# Designing a minibinder against a DUF4160 domain-containing protein

The starting design is a 93-residue helical minibinder that lays its second and third helices against a DUF4160 domain-containing protein from the PVC group of bacteria.

Target: MPKVACFQIPGLTCWFWSNDHEPPHFHVKRDGEWELRVKFLESVDQMFELVWGAEPKAKLLRKITQAVAENRMNLLAEWEANVNQ

Starting binder: MKKKKKKLSRKVLERFSKIMKGNEVLYFEILDDDDDEDEDGKDIIEEAKEIFEEFSEAMKEFFESGDEEALDKAEKYQKKLKKVAEKKKKKKR

This is the structural model for those sequences.
């Protein structure tokens, strides 16, 4: 379960699974509260999918979106290295 | 190390990323305003939501095909969103 290396957000755990080839995404969770899939190659209105828990507040989604925007190419490289093996 | 669908050059992927980044900035600029708007503000937000849907479709097209024509379409919608953001910004003044 490789963790996302190109950024860190305090209080959140971000990781990849290697069990799905589409679309490129990572997971983020706040322990005990929620988990999202983040489809970082999709537009922001479709980027987030709640896996379980309570929907995160808009301020936190904006922070995750900013991290994605700054790191999208690195996220893709990490996804390809971790998922396509 | 690439997605199987199509070989995409670094320049094309960077173009894709730049377009996505600009759209994300516009999304939060237009839709992340705390204040409830009057009827004109609601019209601006509704207009923006429709354009974001068109942008999303164009980017999905690109993801599925690798065709830069889809990115041209997405940039066209992004220009429309820039106008919407300008309209909303002027209203705040």
């Amino acid at each position: 379960m490789p963790k996302v290396a190109c950024f860190q957000i305090p209080g959140l755990t971000c990781w990849f699974w290697s069990n799905d080839h589409e679309p490129p995404h990572f997971h983020v969770k706040r322990d005990g509260e929620w988990e999202l899939r983040v489809k970082f190659l999709e537009s922001v209105d479709q980027m987030f999918e709640l896996v379980w828990g309570a929907e995160p507040k808009a301020k936190l989604l904006r922070k995750i979106t900013q991290a994605v925007a700054e790191n999208r190419m690195n996220l893709l490289a990490e996804w390809e290295a971790n998922v396509n093996q | 190390m690439k997605k199987k669908k199509k070989k995409l050059s670094r320049k094309v992927l960077e173009r894709f990323s730049k377009i996505m980044k600009g759209n994300e900035v516009l999304y939060f600029e237009i839709l992340d305003d705390d204040d409830d708007e009057d009827e004109d503000g609601k019209d601006i937000i509704e207009e923006a939501k429709e354009i974001f849907e068109e942008f999303s479709e164009a980017m999905k097209e690109f993801f599925e095909s690798g065709d830069e024509e889809a990115l041209d379409k997405a940039e066209k919608y992004q220009k429309k969103l820039k106008k919407v953001a300008e309209k909303k910004k002027k209203k705040k003044r």

On binder helix 2, Leu13, Phe16 and Met20 contact a target surface that includes Leu41 and Met73. Further along, binder Glu24 forms a salt bridge with target Arg72, and Tyr27 and Phe28 rest on target Val44. Helix 3 hydrogen-bonds to target Ser43 and Gln46.

All structures and mutational effects here are inferred by computation, not measured. Each step mutates the binder and compares it with the parent, the best design so far.

## Step 1: F16M and Y27I

Phe16 lies against target Leu41, and Tyr27 against target Val44 and Asp45. With these mutations, the complex is predicted to form less readily. Met16 leaves Leu41, and Ile27 keeps only Val44, so the lost aromatic coverage may be responsible.

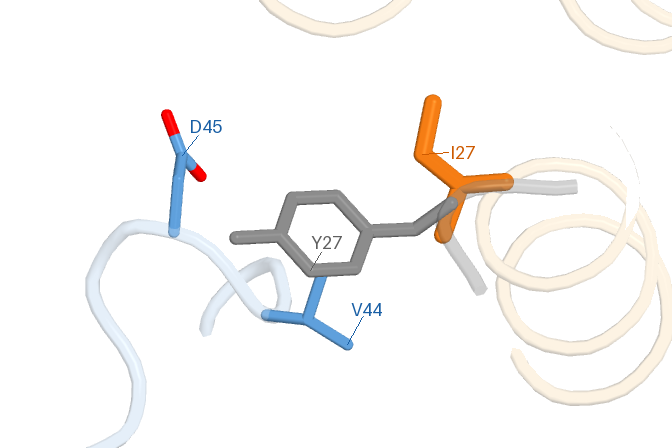
Y27I near target Val44 and Asp45, with the old side chain gray, the new one orange and target residues blue. In every panel, a dashed line is a polar contact in that particular model; the discussion ignores those that don't recur across predictions.

## Step 2: E24D and F28L

Glu24 pairs with target Arg72, Phe28 touches target Arg62, and both contact target Val44 and Thr65. The variant's predicted binding is far weaker than the parent's. No reliable placement emerges; shortening two side chains over one patch may remove too much support.

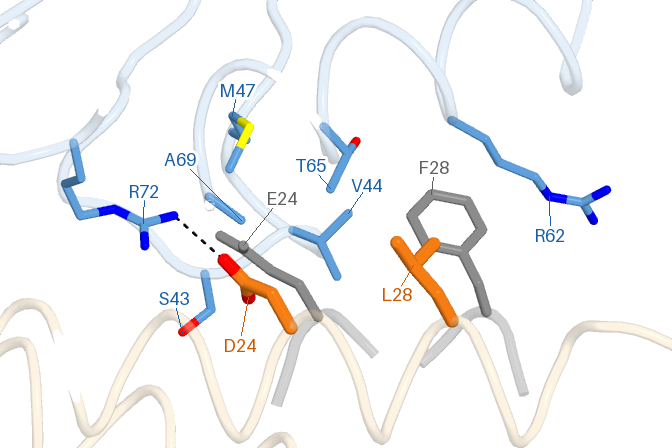
E24D and F28L around target Val44, Arg62, Thr65 and Arg72.

## Step 3: K21G and F28L

Lys21 rests on target Ala69, about two helical turns from Phe28. In the model, these mutations leave the binder much worse at binding. Its position becomes uncertain. Glycine may loosen helix 2, but F28L could also be responsible.

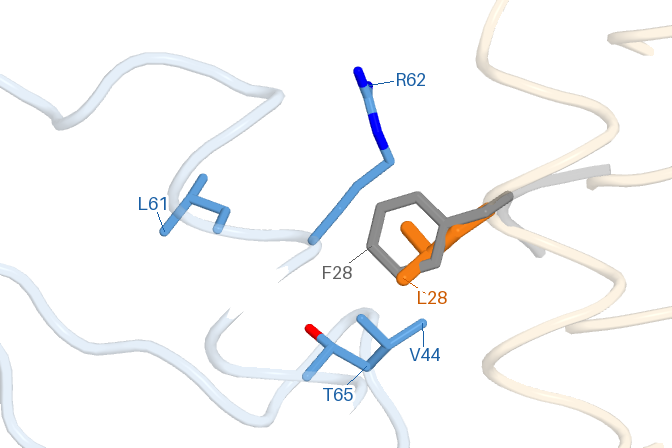
F28L beside target Val44, Leu61, Arg62 and Thr65.

## Step 4: F28H and K60G

Phe28 covers target Val44, Arg62 and Thr65, while Lys60 on helix 3 hydrogen-bonds to target Gln46. This binder is expected to stick far less well than the parent. It finds no convincing pose, perhaps because a more polar ring and a glycine weaken two separate contacts.

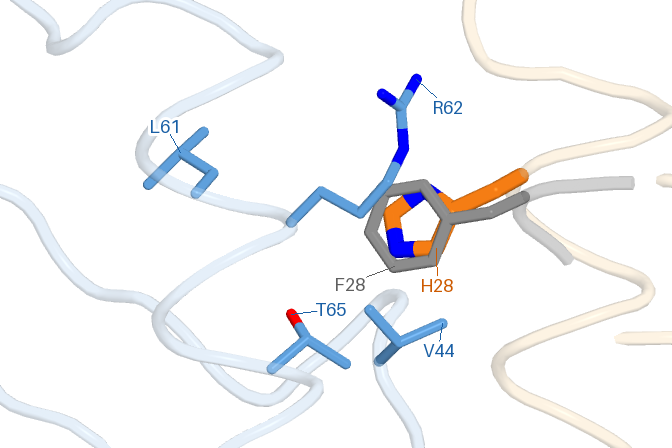
F28H beside target Val44, Leu61, Arg62 and Thr65.

## Step 5: F16D and D32N

Phe16 contacts target Leu41, and loop residue Asp32 forms a salt bridge with target Arg62. The prediction places this variant far below the parent, with no dependable binding geometry. Putting a charge beside leucine and neutralizing a salt-bridge partner are both plausible costs.

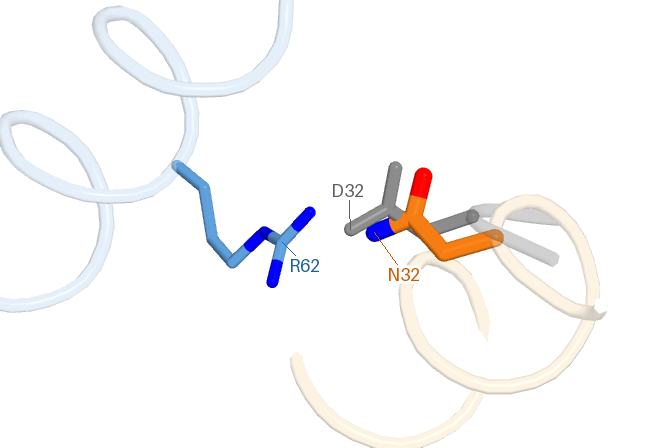
D32N near target Arg62, with the variant laid onto the parent's pose.

## Step 6: K5W and R10K

Lys5 on helix 1 only grazes target Glu22, and Arg10 has no persistent target contact. The mutations are predicted to stabilize the complex, and the variant becomes the parent. Trp5 settles against target Pro24, Leu41, Leu76 and Trp79 and hydrogen-bonds to target Glu80. Lys10 makes no steady contact, so the large indole covering a hydrophobic patch is the likelier cause, though it is not tested alone.

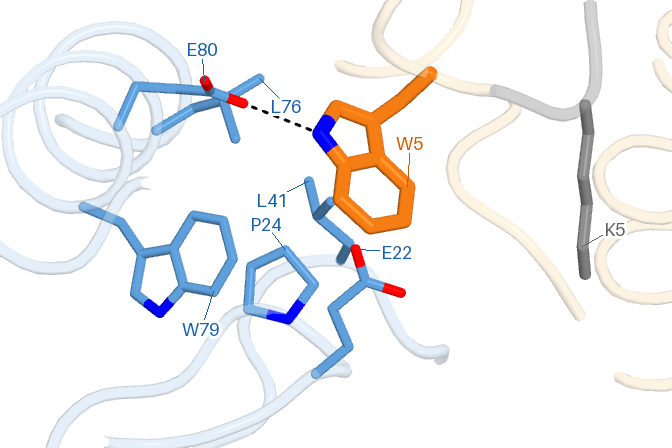
K5W among target Pro24, Leu41, Leu76, Trp79 and Glu80, with the old binder laid onto the new pose.

## Step 7: K3N and F28L

Lys3 touches target Glu22, and Phe28 now reaches target Leu61 as well as Val44, Arg62 and Thr65. After these mutations, the modelled complex forms less readily. Asn3 hardly reaches Glu22, and Leu28 loses Val44 and Leu61. Either loss could matter.

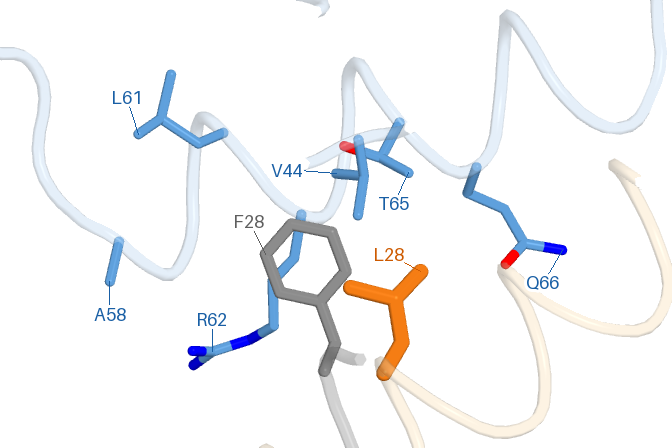
F28L near target Val44, Leu61, Arg62 and Thr65.

## Step 8: L13Y and F28E

Leu13 sits on target Met73, and Phe28 on the patch around target Val44. Computed binding is much weaker than for the parent, and the binder cannot be placed with confidence. Glutamate probably suits that largely nonpolar patch poorly, though Tyr13 may contribute.

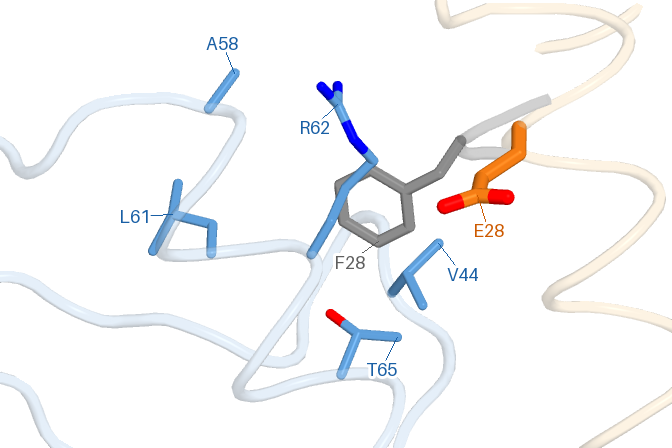
F28E facing target Val44, Leu61, Arg62 and Thr65.

## Step 9: L13M and F55M

Leu13 contacts target Met73, while Phe55 on helix 3 just brushes target Ser43. In the model, the binder is about as good at binding as before, and the parent stays. Met13 preserves the hydrophobic contact. Met55 makes no lasting contact, suggesting that this position contributes little.

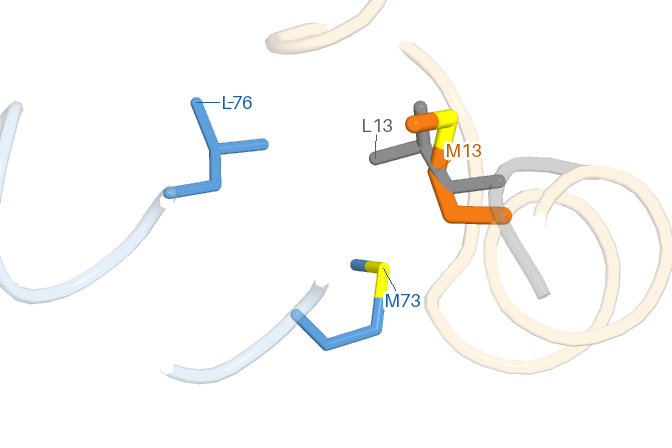
L13M beside target Met73 and Leu76.

## Step 10: L13F and K21Y

Leu13 and Lys21 rest on target Met73 and Ala69, respectively. The variant is expected to stick about as well as the parent, which is retained. Phe13 adds target Leu41, Arg72 and Leu76, while Tyr21 stays on Ala69. The contacts do not explain why the broader coverage brings no gain.

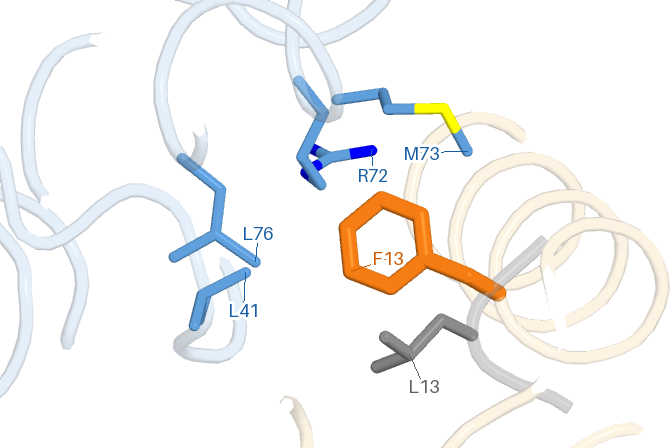
L13F among target Leu41, Arg72, Met73 and Leu76.

## Step 11: K21A and F63H

Lys21 touches target Ala69, and Phe63 on helix 3 touches target Leu41. The prediction puts this variant above the parent, so both mutations carry forward. His63 keeps Leu41, hydrogen-bonds to its backbone and adds target Glu42. That bond may explain the gain, although Ala21, which barely meets the target, could help by favoring a helix.

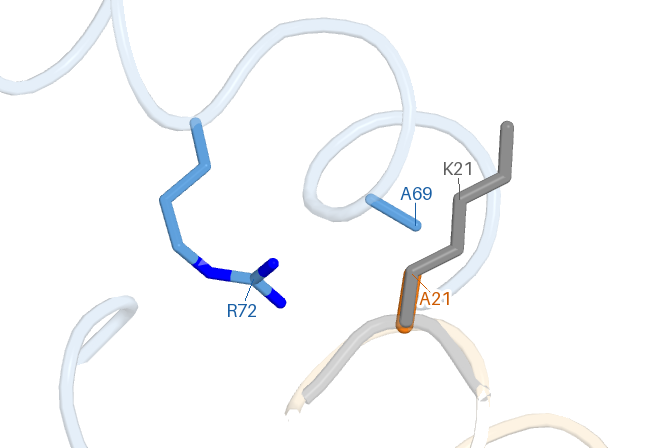
K21A near target Ala69 and Arg72.

## Step 12: M1N and F28L

Met1 has no steady target contact, while Phe28 still spans target Val44, Leu61, Arg62 and Thr65. The computed effect is a less stable complex. Leu28 again gives up Val44 and Leu61, and binder Ser17 loses its hydrogen bonds to target Arg72. Asn1 stays out of the interface, making F28L the likelier cause.

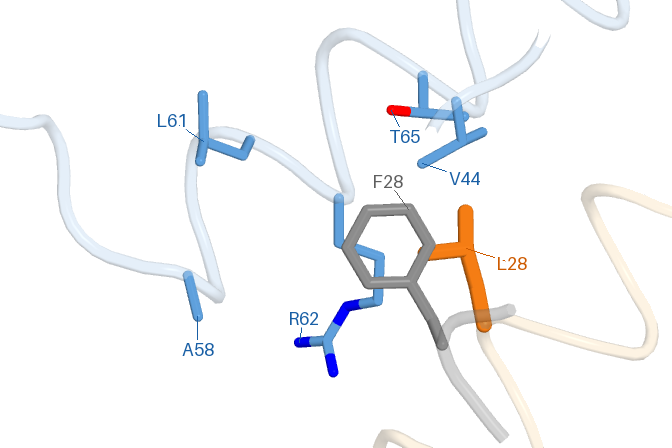
F28L alongside target Val44, Leu61, Arg62 and Thr65.

## Step 13: K6R and E24D

Lys6 touches target Glu80; Glu24 contacts target Val44 and Thr65 and pairs with target Arg72. With these mutations, the complex is expected to form less readily. Arg6 keeps Glu80 and Asp24 keeps the salt bridge, but Asp24 loses Val44, and binder Ser17 loses a hydrogen bond to Arg72. Aspartate may be too short to preserve the whole arrangement.

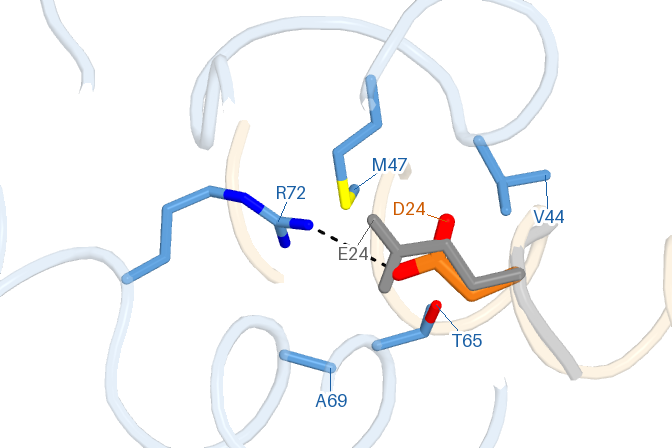
E24D near target Val44, Thr65 and Arg72.

## Step 14: F28L and D33P

Phe28 holds its patch around target Val44 and Thr65, while loop residue Asp33 has no regular target contact. The variant is predicted to bind more strongly and becomes the parent. Leu28 contacts target Arg62, Thr65 and Gln66, and Pro33 lies against Arg62. The backbones of binder Leu28 and Leu31 hydrogen-bond to Arg62, while the salt bridge from binder Asp32 disappears.

Every earlier variant containing F28L fared worse than its parent. Proline may shape the loop into an arrangement that suits leucine, or may simply outweigh its cost.

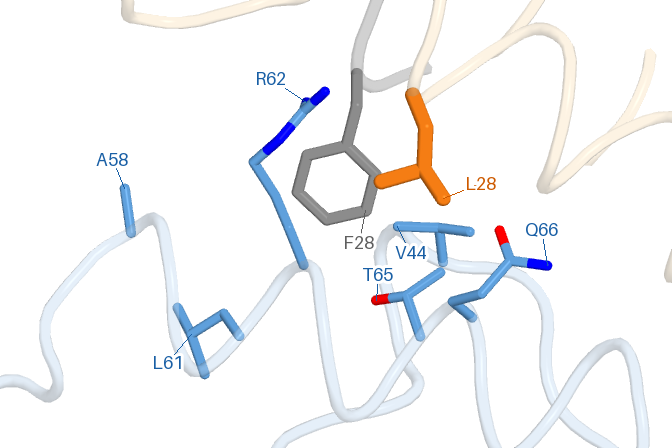
F28L near target Val44, Arg62, Thr65 and Gln66.

## Step 15: K6R and E24D

In this parent, Lys6 only skims target Glu80, and Glu24 contacts target Thr65, Ala69 and Arg72. The mutations appear in the model to make binding far worse. Arg6 gains a salt bridge to Glu80, but Asp24 abandons Arg72 for target Ser43 and Val44, and both backbone bonds to target Arg62 vanish. The shorter acid may shift helix 2, costing more than it did in step 13.

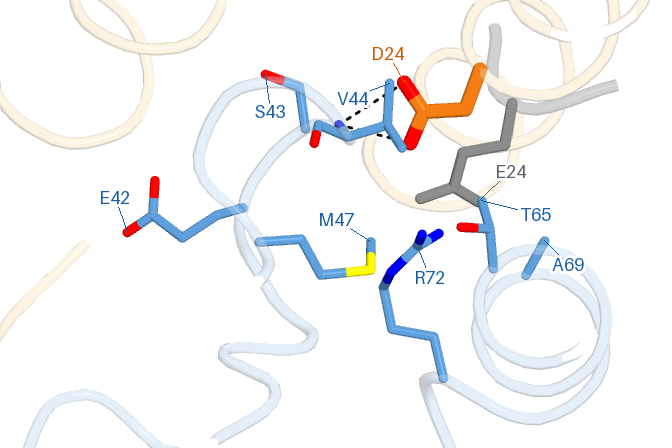
E24D among target Ser43, Val44, Thr65, Ala69 and Arg72.

## Step 16: W5Y and H63L

Trp5 covers target Pro24, Leu41, Leu76 and Trp79, and His63 hydrogen-bonds to the backbone of Leu41. This binder is predicted to stick less well than the parent. The smaller Tyr5 misses Trp79, and the Leu63 side chain cannot hydrogen-bond. Both may contribute.

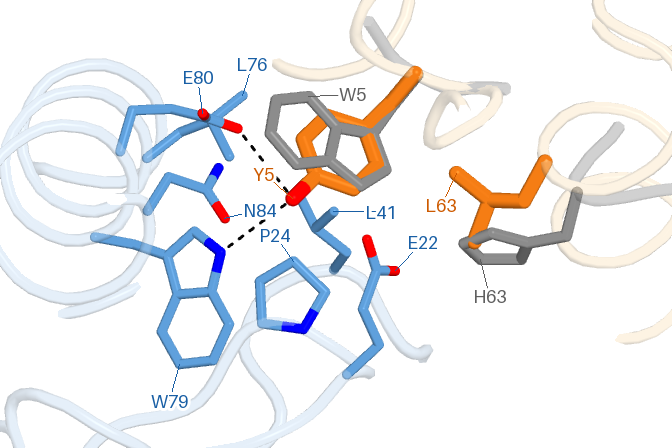
W5Y and H63L around target Pro24, Leu41, Leu76 and Trp79.

## Step 17: K6R and H63L

Lys6 lightly touches target Glu80, and His63 engages target Leu41. The prediction places the variant below the parent. Arg6 forms a salt bridge with target Glu22, but Leu63 scarcely touches Leu41. Losing histidine's hydrogen bond is a plausible cause, although K6R also appears only in variants that fare worse.

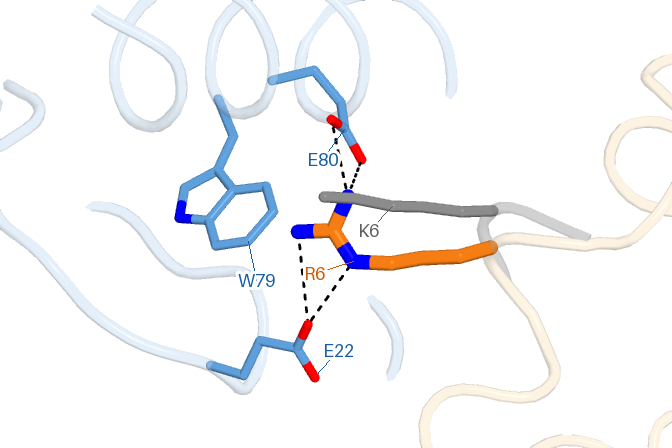
K6R near target Glu22, Trp79 and Glu80.

## The final design

The best design comes from step 14 and carries K5W, R10K, K21A, F28L, D33P and F63H. Its modelled interface is confident, and its predicted binding is far better than the starting design's.

Final binder: MKKKWKKLSKKVLERFSKIMAGNEVLYLEILDPDDDEDEDGKDIIEEAKEIFEEFSEAMKEFHESGDEEALDKAEKYQKKLKKVAEKKKKKKR

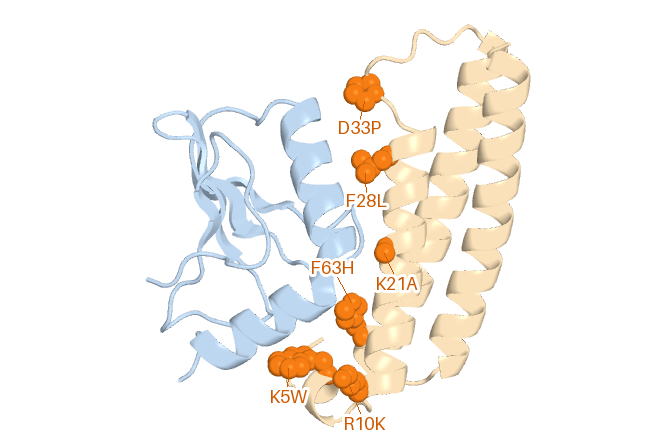
The final complex, with the target pale blue, the binder pale orange and side chains that differ from the start as orange spheres.

## What this target wants

Because the mutations come in pairs, each preference is an inference. The predictions favor tryptophan at binder position 5, covering target Pro24, Leu41, Leu76 and Trp79, and histidine at 63, bonding to the backbone of target Leu41. They favor keeping Phe16 on target Leu41, Tyr27 on target Val44, and Glu24 for its reach to target Arg72.

Position 28 appears to need a hydrophobic side chain: phenylalanine with the original loop, or leucine with Pro33, where the binder's backbone engages target Arg62. Position 13 accepts leucine, methionine or phenylalanine against target Met73, and position 21 accommodates alanine or tyrosine.

The predictions argue against aspartate at 16 or 24, histidine or glutamate at 28, leucine at 63, arginine at 6, and glycine at helical positions 21 and 60.